Designing a minibinder against a bacterial dCTP deaminase

The target, dCTP deaminase (possibly a single domain of it): MGERDGVLSREQLLALLTGDPPLVRDLPAPDEQLQPHGIDLTVATVARYASKGQLGASDIARRLPEFEPIEPDSAGWWDLVPGPYLVRFSETVSLPPDCMAYARPRSSLLRCGVALHTAVWDAGYSGQGVALLVVYNPAGFRLQRSARIAQLVFHRLERPVAEGYRGAYQGERGETERRSSDRSDGG

The starting binder, 66 residues long: MSEAEERRARMEERLVLLVLREGMEENVRRFLRRRGATEAEIDAFVRLSRTDPAAARALLERILRR

The predicted pose of the binder on its target:
Amino acid sequence: MGERDGVLSREQLLALLTGDPPLVRDLPAPDEQLQPHGIDLTVATVARYASKGQLGASDIARRLPEFEPIEPDSAGWWDLVPGPYLVRFSETVSLPPDCMAYARPRSSLLRCGVALHTAVWDAGYSGQGVALLVVYNPAGFRLQRSARIAQLVFHRLERPVAEGYRGAYQGERGETERRSSDRSDGG
Amino acid sequence: MSEAEERRARMEERLVLLVLREGMEENVRRFLRRRGATEAEIDAFVRLSRTDPAAARALLERILRR
């Protein structure tokens, strides 16, 4: 076994991008998105939070809020006032059992007074991921569809997980956002 | 052909060319084989990529869009 745990290199990422399943697919601009230590992800959709969410000690008590999609203009721009938003990335990520990932915002967001947060991306997860985007800049923020907003950094596990991610969001896609949160349980 | 299928094909085309420029020919060959390319098509693509990039791209488009 030649590879150990650690952050995946550019060559390792390219190998996985051409693998089966591809590590990341639906990249609008792979040449621009591939970075030395990660892959930039782009924005596909933006939604407002439209109702209260709830999280209990047990997953039975989990209730995601309703989301209200925001349509961009004809050139693909959103004009965002201060506040929180749910964004969905354009790309589908399919993590093998021996890789997990973290996302970090691009510095351009930080310089615009905008935060971006994701959860950990579990080994075996497959789906079109989401992030919390918060516009703190009181003057607002303009965002264009397919803008690069995050860099996903991939970490090799010392040992693959026996079973991949089996949580509620496995296989999530943009269509499910429009019908309210998907509450179906995979586990 | 759906819009999603066309987007996938365009992405894969750019990815294949990028990976080949990085010298990772074996990864390209395996990828194309999985997409149903014959060994003759793969060999032709690799040769053309060095000598006639427009023809290489045309062949790649045919492979990825079938």

The site lies near the target's N-terminus. Its helical parts contribute Arg10, Glu11, Leu14, Ala15, Leu17, Thr18, Pro30 and Asp31, and its loops add Gly19, Asp20, Arg25 through Ala29, and Leu34. All structures and binding changes here are computed, and none has been checked by measurement.

Each step makes one replacement in the baseline, meaning the best design so far. At first that is the starting binder, which the model cannot place reliably on the target.

1. The model suggests that p.Leu15Tyr leaves affinity lower than before. This puts a larger, aromatic side chain in the binder's first helix. Neither version has a dependable pose, so contacts cannot explain the drop, and the baseline stays.

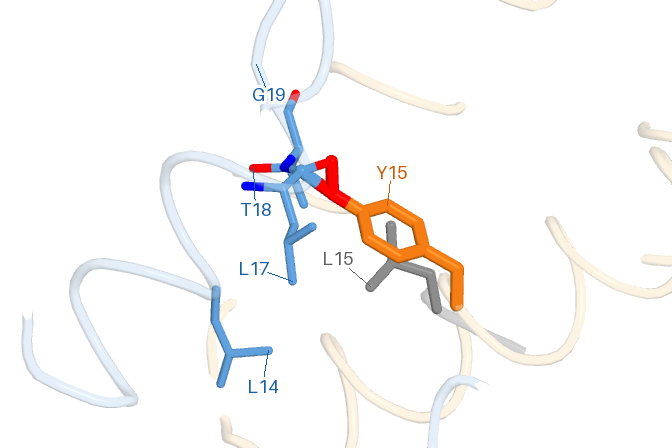
Close-up of p.Leu15Tyr with target Leu14, Leu17, Thr18 and Gly19, showing the old side chain in gray, the new one in orange and target residues in blue. Here and below, any dashes link polar atoms that lie close in one sampled model; some don't hold up in repeat predictions, and the text doesn't count them.

2. Next is p.Leu15Glu, predicted to bind more weakly than the baseline. The same hydrophobic position now carries a negative charge, which is costly to bury. Placement remains uncertain, so that explanation is only a guess. Leucine stays.

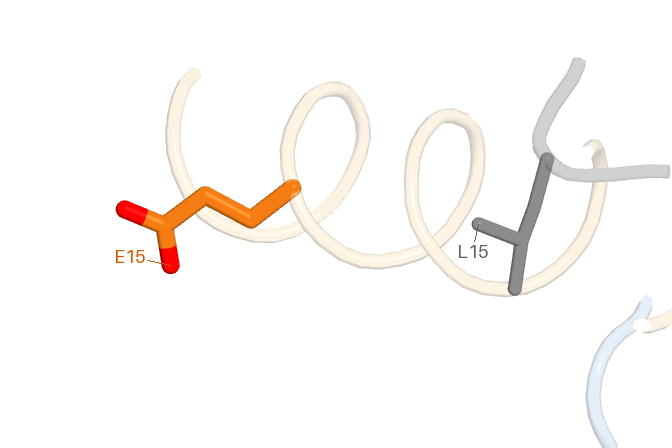
Close-up of p.Leu15Glu, with the old binder overlaid on the new pose and no target residue near enough to draw.

3. For p.Leu18Ala, the prediction is a probable impairment. Alanine suits a helix but removes most of the hydrophobic surface at this first-helix position. That surface may matter, though neither pose is reliable enough to say what it touches. The replacement is dropped.

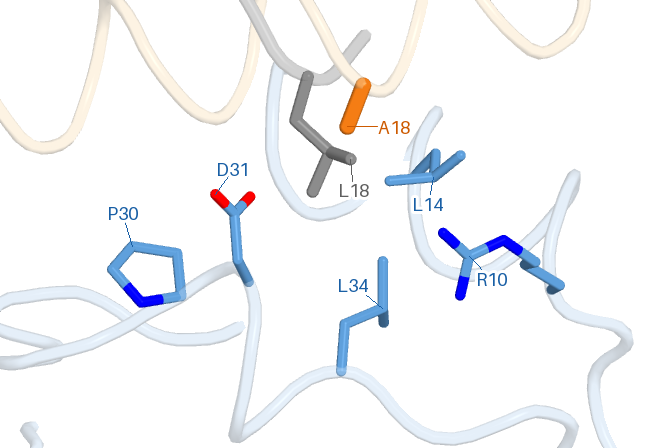
Close-up of p.Leu18Ala with target Arg10, Leu14, Pro30, Asp31 and Leu34.

4. The binder with p.Phe31Gln is expected to bind about as avidly as the baseline. The new glutamine, in the second helix, just grazes the target's Thr18. Such marginal contact brings no evident advantage, and phenylalanine stays.

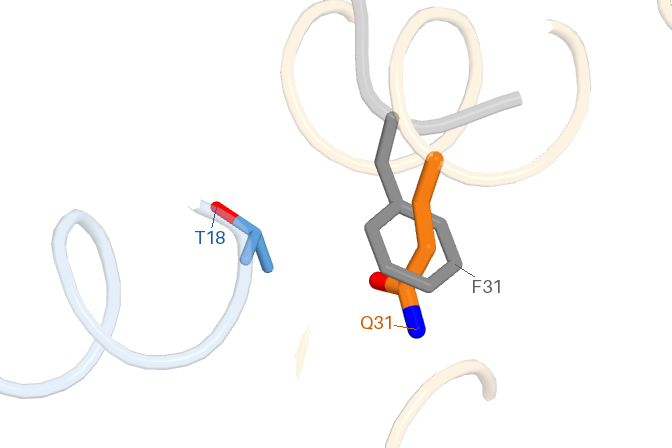
Close-up of p.Phe31Gln with target Thr18.

5. According to the model, p.Arg14Asp lowers affinity. A long, positive side chain in the first helix becomes short and negative. There is no trustworthy pose before or after to explain the result, and arginine is retained.

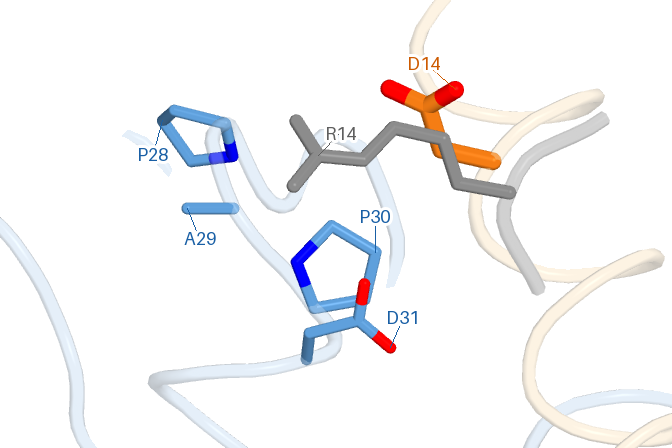
Close-up of p.Arg14Asp with target Pro28, Ala29, Pro30 and Asp31.

6. With p.Arg14Glu, computed binding is weaker than the baseline's. Glutamate reaches farther than aspartate, but the binder still has no settled position. Both acids lose, which hints that negative charge is unwelcome here. The starting design remains the baseline.

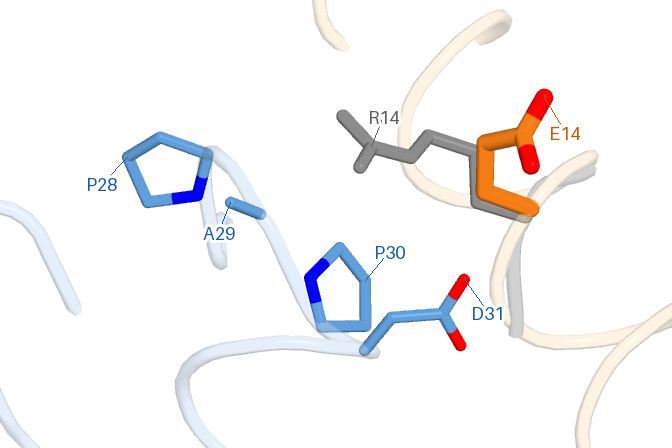
Close-up of p.Arg14Glu with target Pro28, Ala29, Pro30 and Asp31.

7. The modelled verdict on p.Asn27Tyr is a probable improvement. The binder now has a credible pose, with this second-helix tyrosine resting against the target's Ala15. Alanine leaves room for a ring to lie close to the target helix, and tyrosine plausibly covers that surface better than small, polar asparagine. This becomes the baseline.

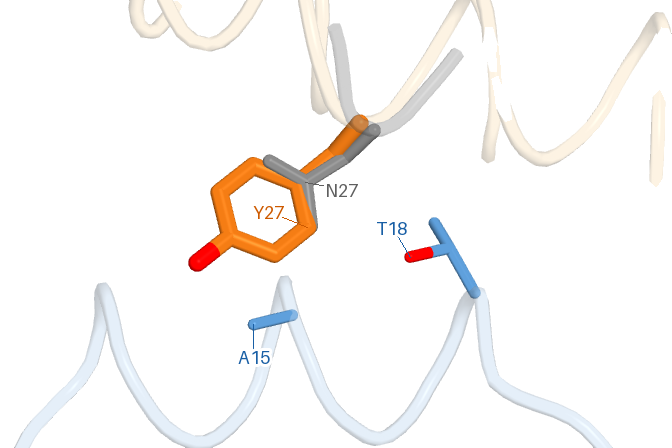
Close-up of p.Asn27Tyr with target Ala15 and Thr18.

8. Adding p.Met24Arg should, by prediction, make the binder bind more avidly than the baseline. In the loop between the first two helices, methionine lies against the target's Glu11, Leu14 and Ala15. Arginine trades those contacts for a salt bridge to Glu11.

Meanwhile, binder Tyr27 spreads onto target Leu14 and Thr18, and binder Arg30 hydrogen-bonds to the backbone of target Ala15, although binder Val19 leaves Thr18. The gain probably combines charge pairing with a better-seated second helix. Arg24 is carried forward.

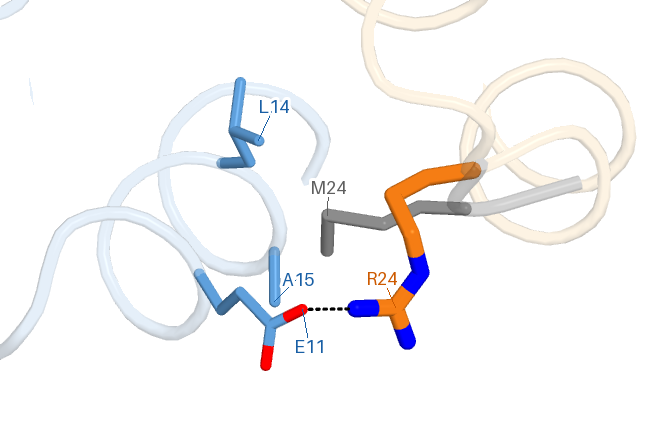
Close-up of p.Met24Arg with target Glu11, Leu14 and Ala15.

9. The model suggests that p.Arg14Ser reduces affinity. In this baseline, binder Arg14 hydrogen-bonds to the backbone of target Pro28, lies along Ala29 and Pro30, and forms a salt bridge with Asp31. Serine keeps only the Pro30 contact, presumably because it is short and uncharged. At target Thr18, binder Val19 also takes over from Leu15. The baseline stays.

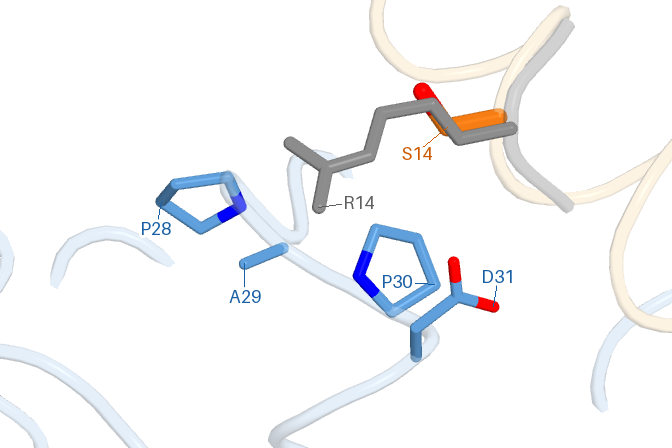
Close-up of p.Arg14Ser with target Pro28, Ala29, Pro30 and Asp31.

10. Next, p.Arg14Lys is predicted to bind about as strongly as the baseline. Lysine preserves the hydrogen bond to target Pro28 and the contact with Pro30, but loses Ala29 and Asp31. Binder Arg21 pairs with Asp31 instead, which may compensate. Binder Arg8 also approaches the similarly charged target Arg25, and Val19 again displaces Leu15 at Thr18. A long, positive hydrogen-bond donor seems sufficient here, but without a gain, arginine stays.

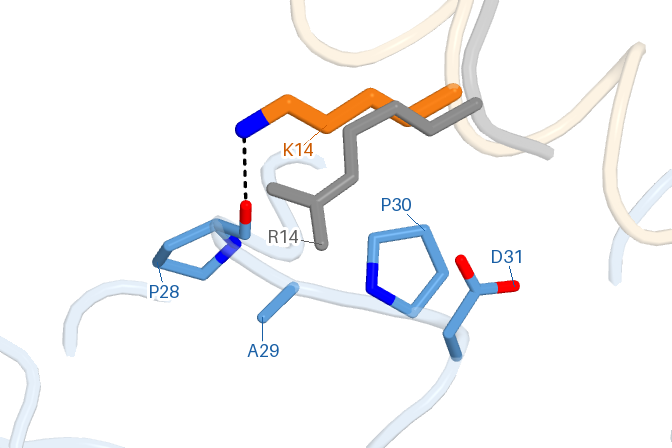
Close-up of p.Arg14Lys with target Pro28, Ala29, Pro30 and Asp31.

11. For p.Arg24Lys, the calculation indicates a probable wash. Lysine maintains the salt bridge to target Glu11 and also lies against that residue, while binder Tyr27 loses touch with Thr18. The loop appears to benefit from either positive side chain. Arg24 remains.

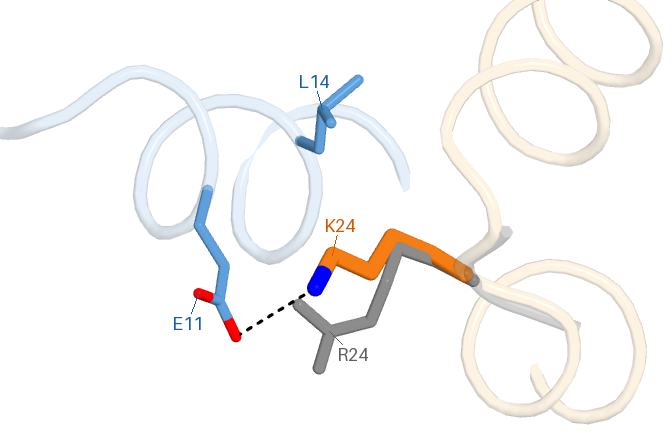
Close-up of p.Arg24Lys with target Glu11 and Leu14.

12. The binder with p.Leu15Glu, now tried on the current baseline, is expected to bind far less avidly. Here binder Leu15 sits against the target's Leu17, Thr18 and Pro30, and with glutamate the model can no longer place the binder reliably. This largely nonpolar patch likely offers a carboxylate little in return for shedding its water. Leucine stays.

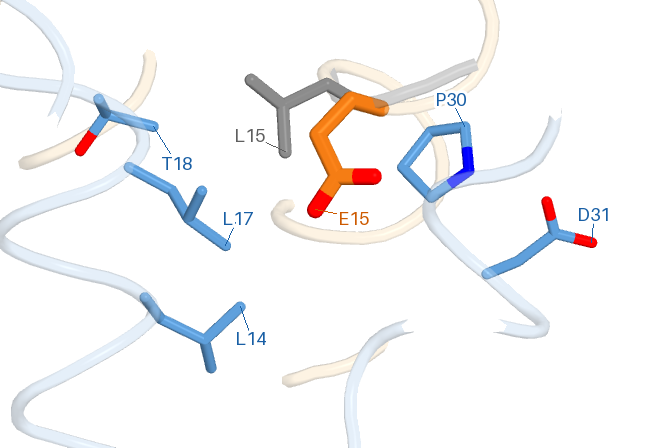
Close-up of p.Leu15Glu, overlaid on the earlier design's pose, with target Leu14, Leu17, Thr18, Pro30 and Asp31.

13. The model suggests that p.Glu22Lys leaves affinity lower than before. In the first helix, Glu22 forms a salt bridge with target Arg10 and touches Leu14. Lysine keeps the Leu14 contact but puts a positive charge beside Arg10.

The changes spread along the helix. Binder Arg14 loses target Ala29 and Asp31, Arg21 picks up Asp31, Arg8 nears target Arg25, and Val19 takes Leu15's place against Thr18. Losing the Arg10 pairing is a plausible cause of the drop, and glutamate is retained.

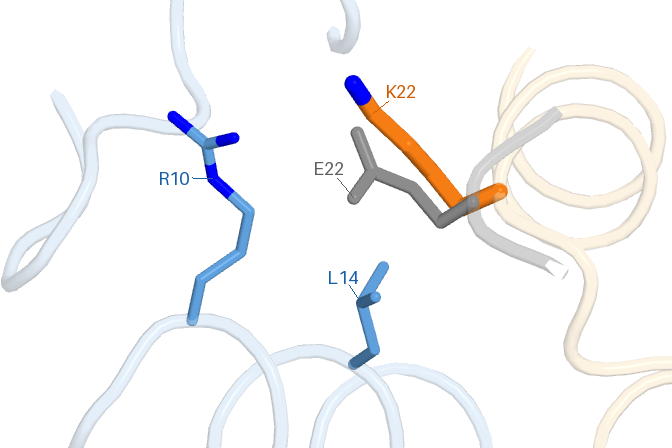
Close-up of p.Glu22Lys with target Arg10 and Leu14.

14. With p.Leu15His, predicted binding is much weaker than the baseline's. Leucine's contacts with target Leu17, Thr18 and Pro30 give way to an uncertain pose. Histidine is usually neutral, so charge alone is unlikely to explain this position. Taken with tyrosine and glutamate, it suggests a preference for a nonpolar, aliphatic side chain. The baseline stays.

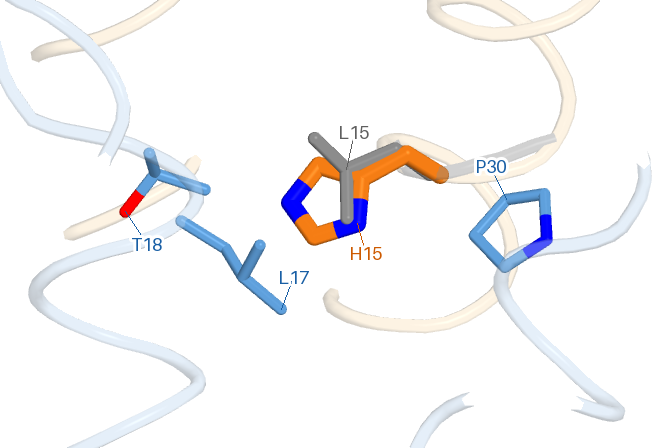
Close-up of p.Leu15His, overlaid on the earlier design's pose, with target Leu17, Thr18 and Pro30.

15. For p.Glu22Gln, the prediction is a probable impairment, and a large one. Glutamine has nearly glutamate's shape but cannot form the salt bridge with target Arg10, and no dependable pose remains. Both replacements here point to a need for negative charge, though the contacts do not explain why glutamine fares worse than lysine. Glu22 stays.

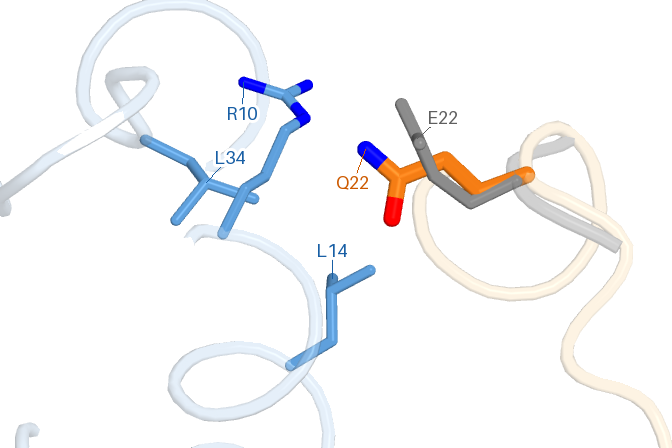
Close-up of p.Glu22Gln, overlaid on the earlier design's pose, with target Arg10, Leu14 and Leu34.

16. The binder with p.Met11Ser is expected to bind far more avidly than the baseline. Methionine, in the first helix, rests against the target's Asp26, Leu27 and Pro30. Serine keeps the Asp26 contact, gives up Pro30, and hydrogen-bonds to the backbone of Leu27.

Binder Arg8 gains a salt bridge with target Asp26, despite also nearing Arg25, and Val19 meets Thr18 in place of Leu15. A small hydroxyl side chain may let the helix settle against this loop while satisfying its backbone, though size and hydrogen bonding are not tested separately. This becomes the baseline.

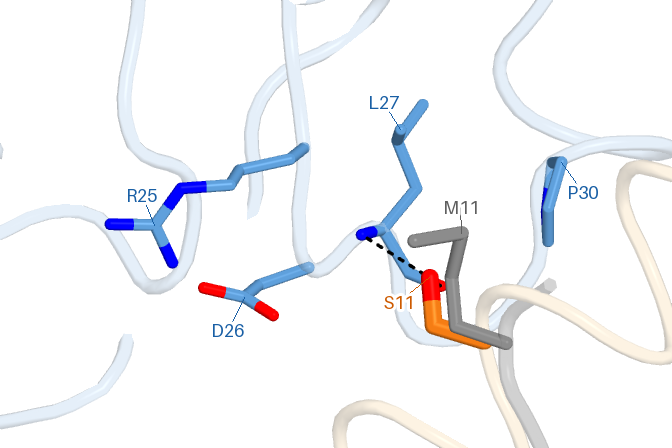
Close-up of p.Met11Ser with target Arg25, Asp26, Leu27 and Pro30.

17. According to the model, p.Arg14Phe lowers affinity. The ring touches target Pro30, but arginine's hydrogen bond to Pro28, contact with Ala29 and salt bridge to Asp31 all disappear. Small serine and bulky phenylalanine keep the same lone contact, so restoring bulk apparently cannot replace the polar interactions. Arginine stays.

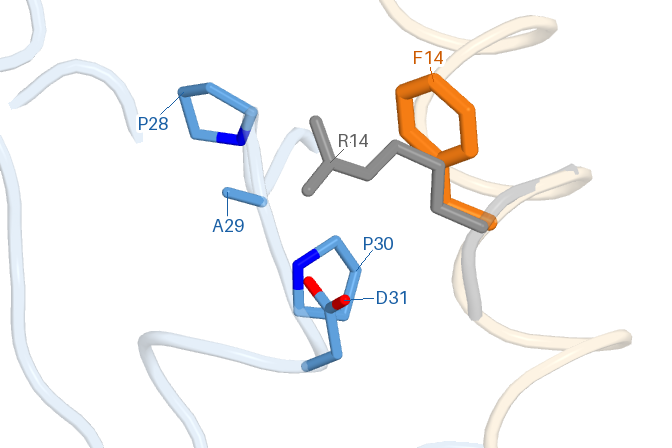
Close-up of p.Arg14Phe with target Pro28, Ala29, Pro30 and Asp31.

The best design overall comes from step 16 and carries p.Met11Ser/p.Met24Arg/p.Asn27Tyr. It has a confidently modelled interface and is predicted to bind far better than the starting binder.

Its sequence is: MSEAEERRARSEERLVLLVLREGREEYVRRFLRRRGATEAEIDAFVRLSRTDPAAARALLERILRR

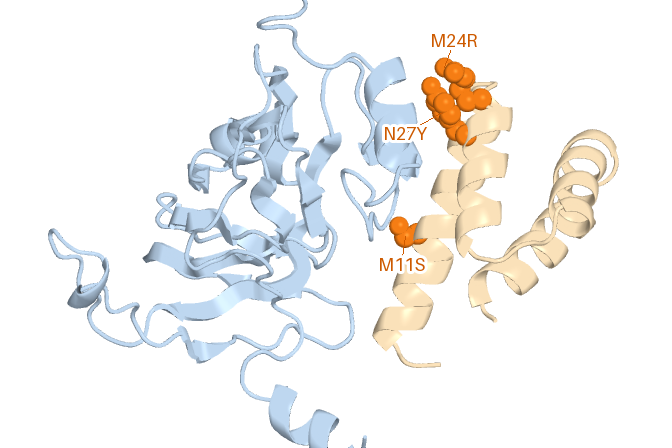
The whole final complex, with the target in pale blue, the binder in pale orange and side chains that differ from the start as orange spheres.

For this target, the predictions favor a hydrophobic center surrounded by matched charges and backbone hydrogen bonds. At the center, binder Leu15 meets target Leu17 and Pro30, Leu18 meets Pro30, Asp31 and Leu34, and Val19 meets Thr18. Aromatic Tyr27 covers target Leu14, Ala15 and Thr18 and hydrogen-bonds to Glu11.

Around that center, they favor a small, polar serine at binder position 11 for the target's Leu27 backbone, and arginine or lysine at 14 for the Pro28 backbone. Position 22 wants glutamate opposite target Arg10, and position 24 wants a positive side chain opposite Glu11. Binder Arg8 pairs with target Asp26, while Arg30, Phe31 and Arg34 line the stretch from Ala15 to Asp20. Of these supporting residues only Phe31 is varied, with little effect on the starting design.

The predictions argue against polar or aromatic side chains at binder position 15, shrinking 18 to alanine, acidic or uncharged residues at 14, and neutralizing or reversing the charge at 22.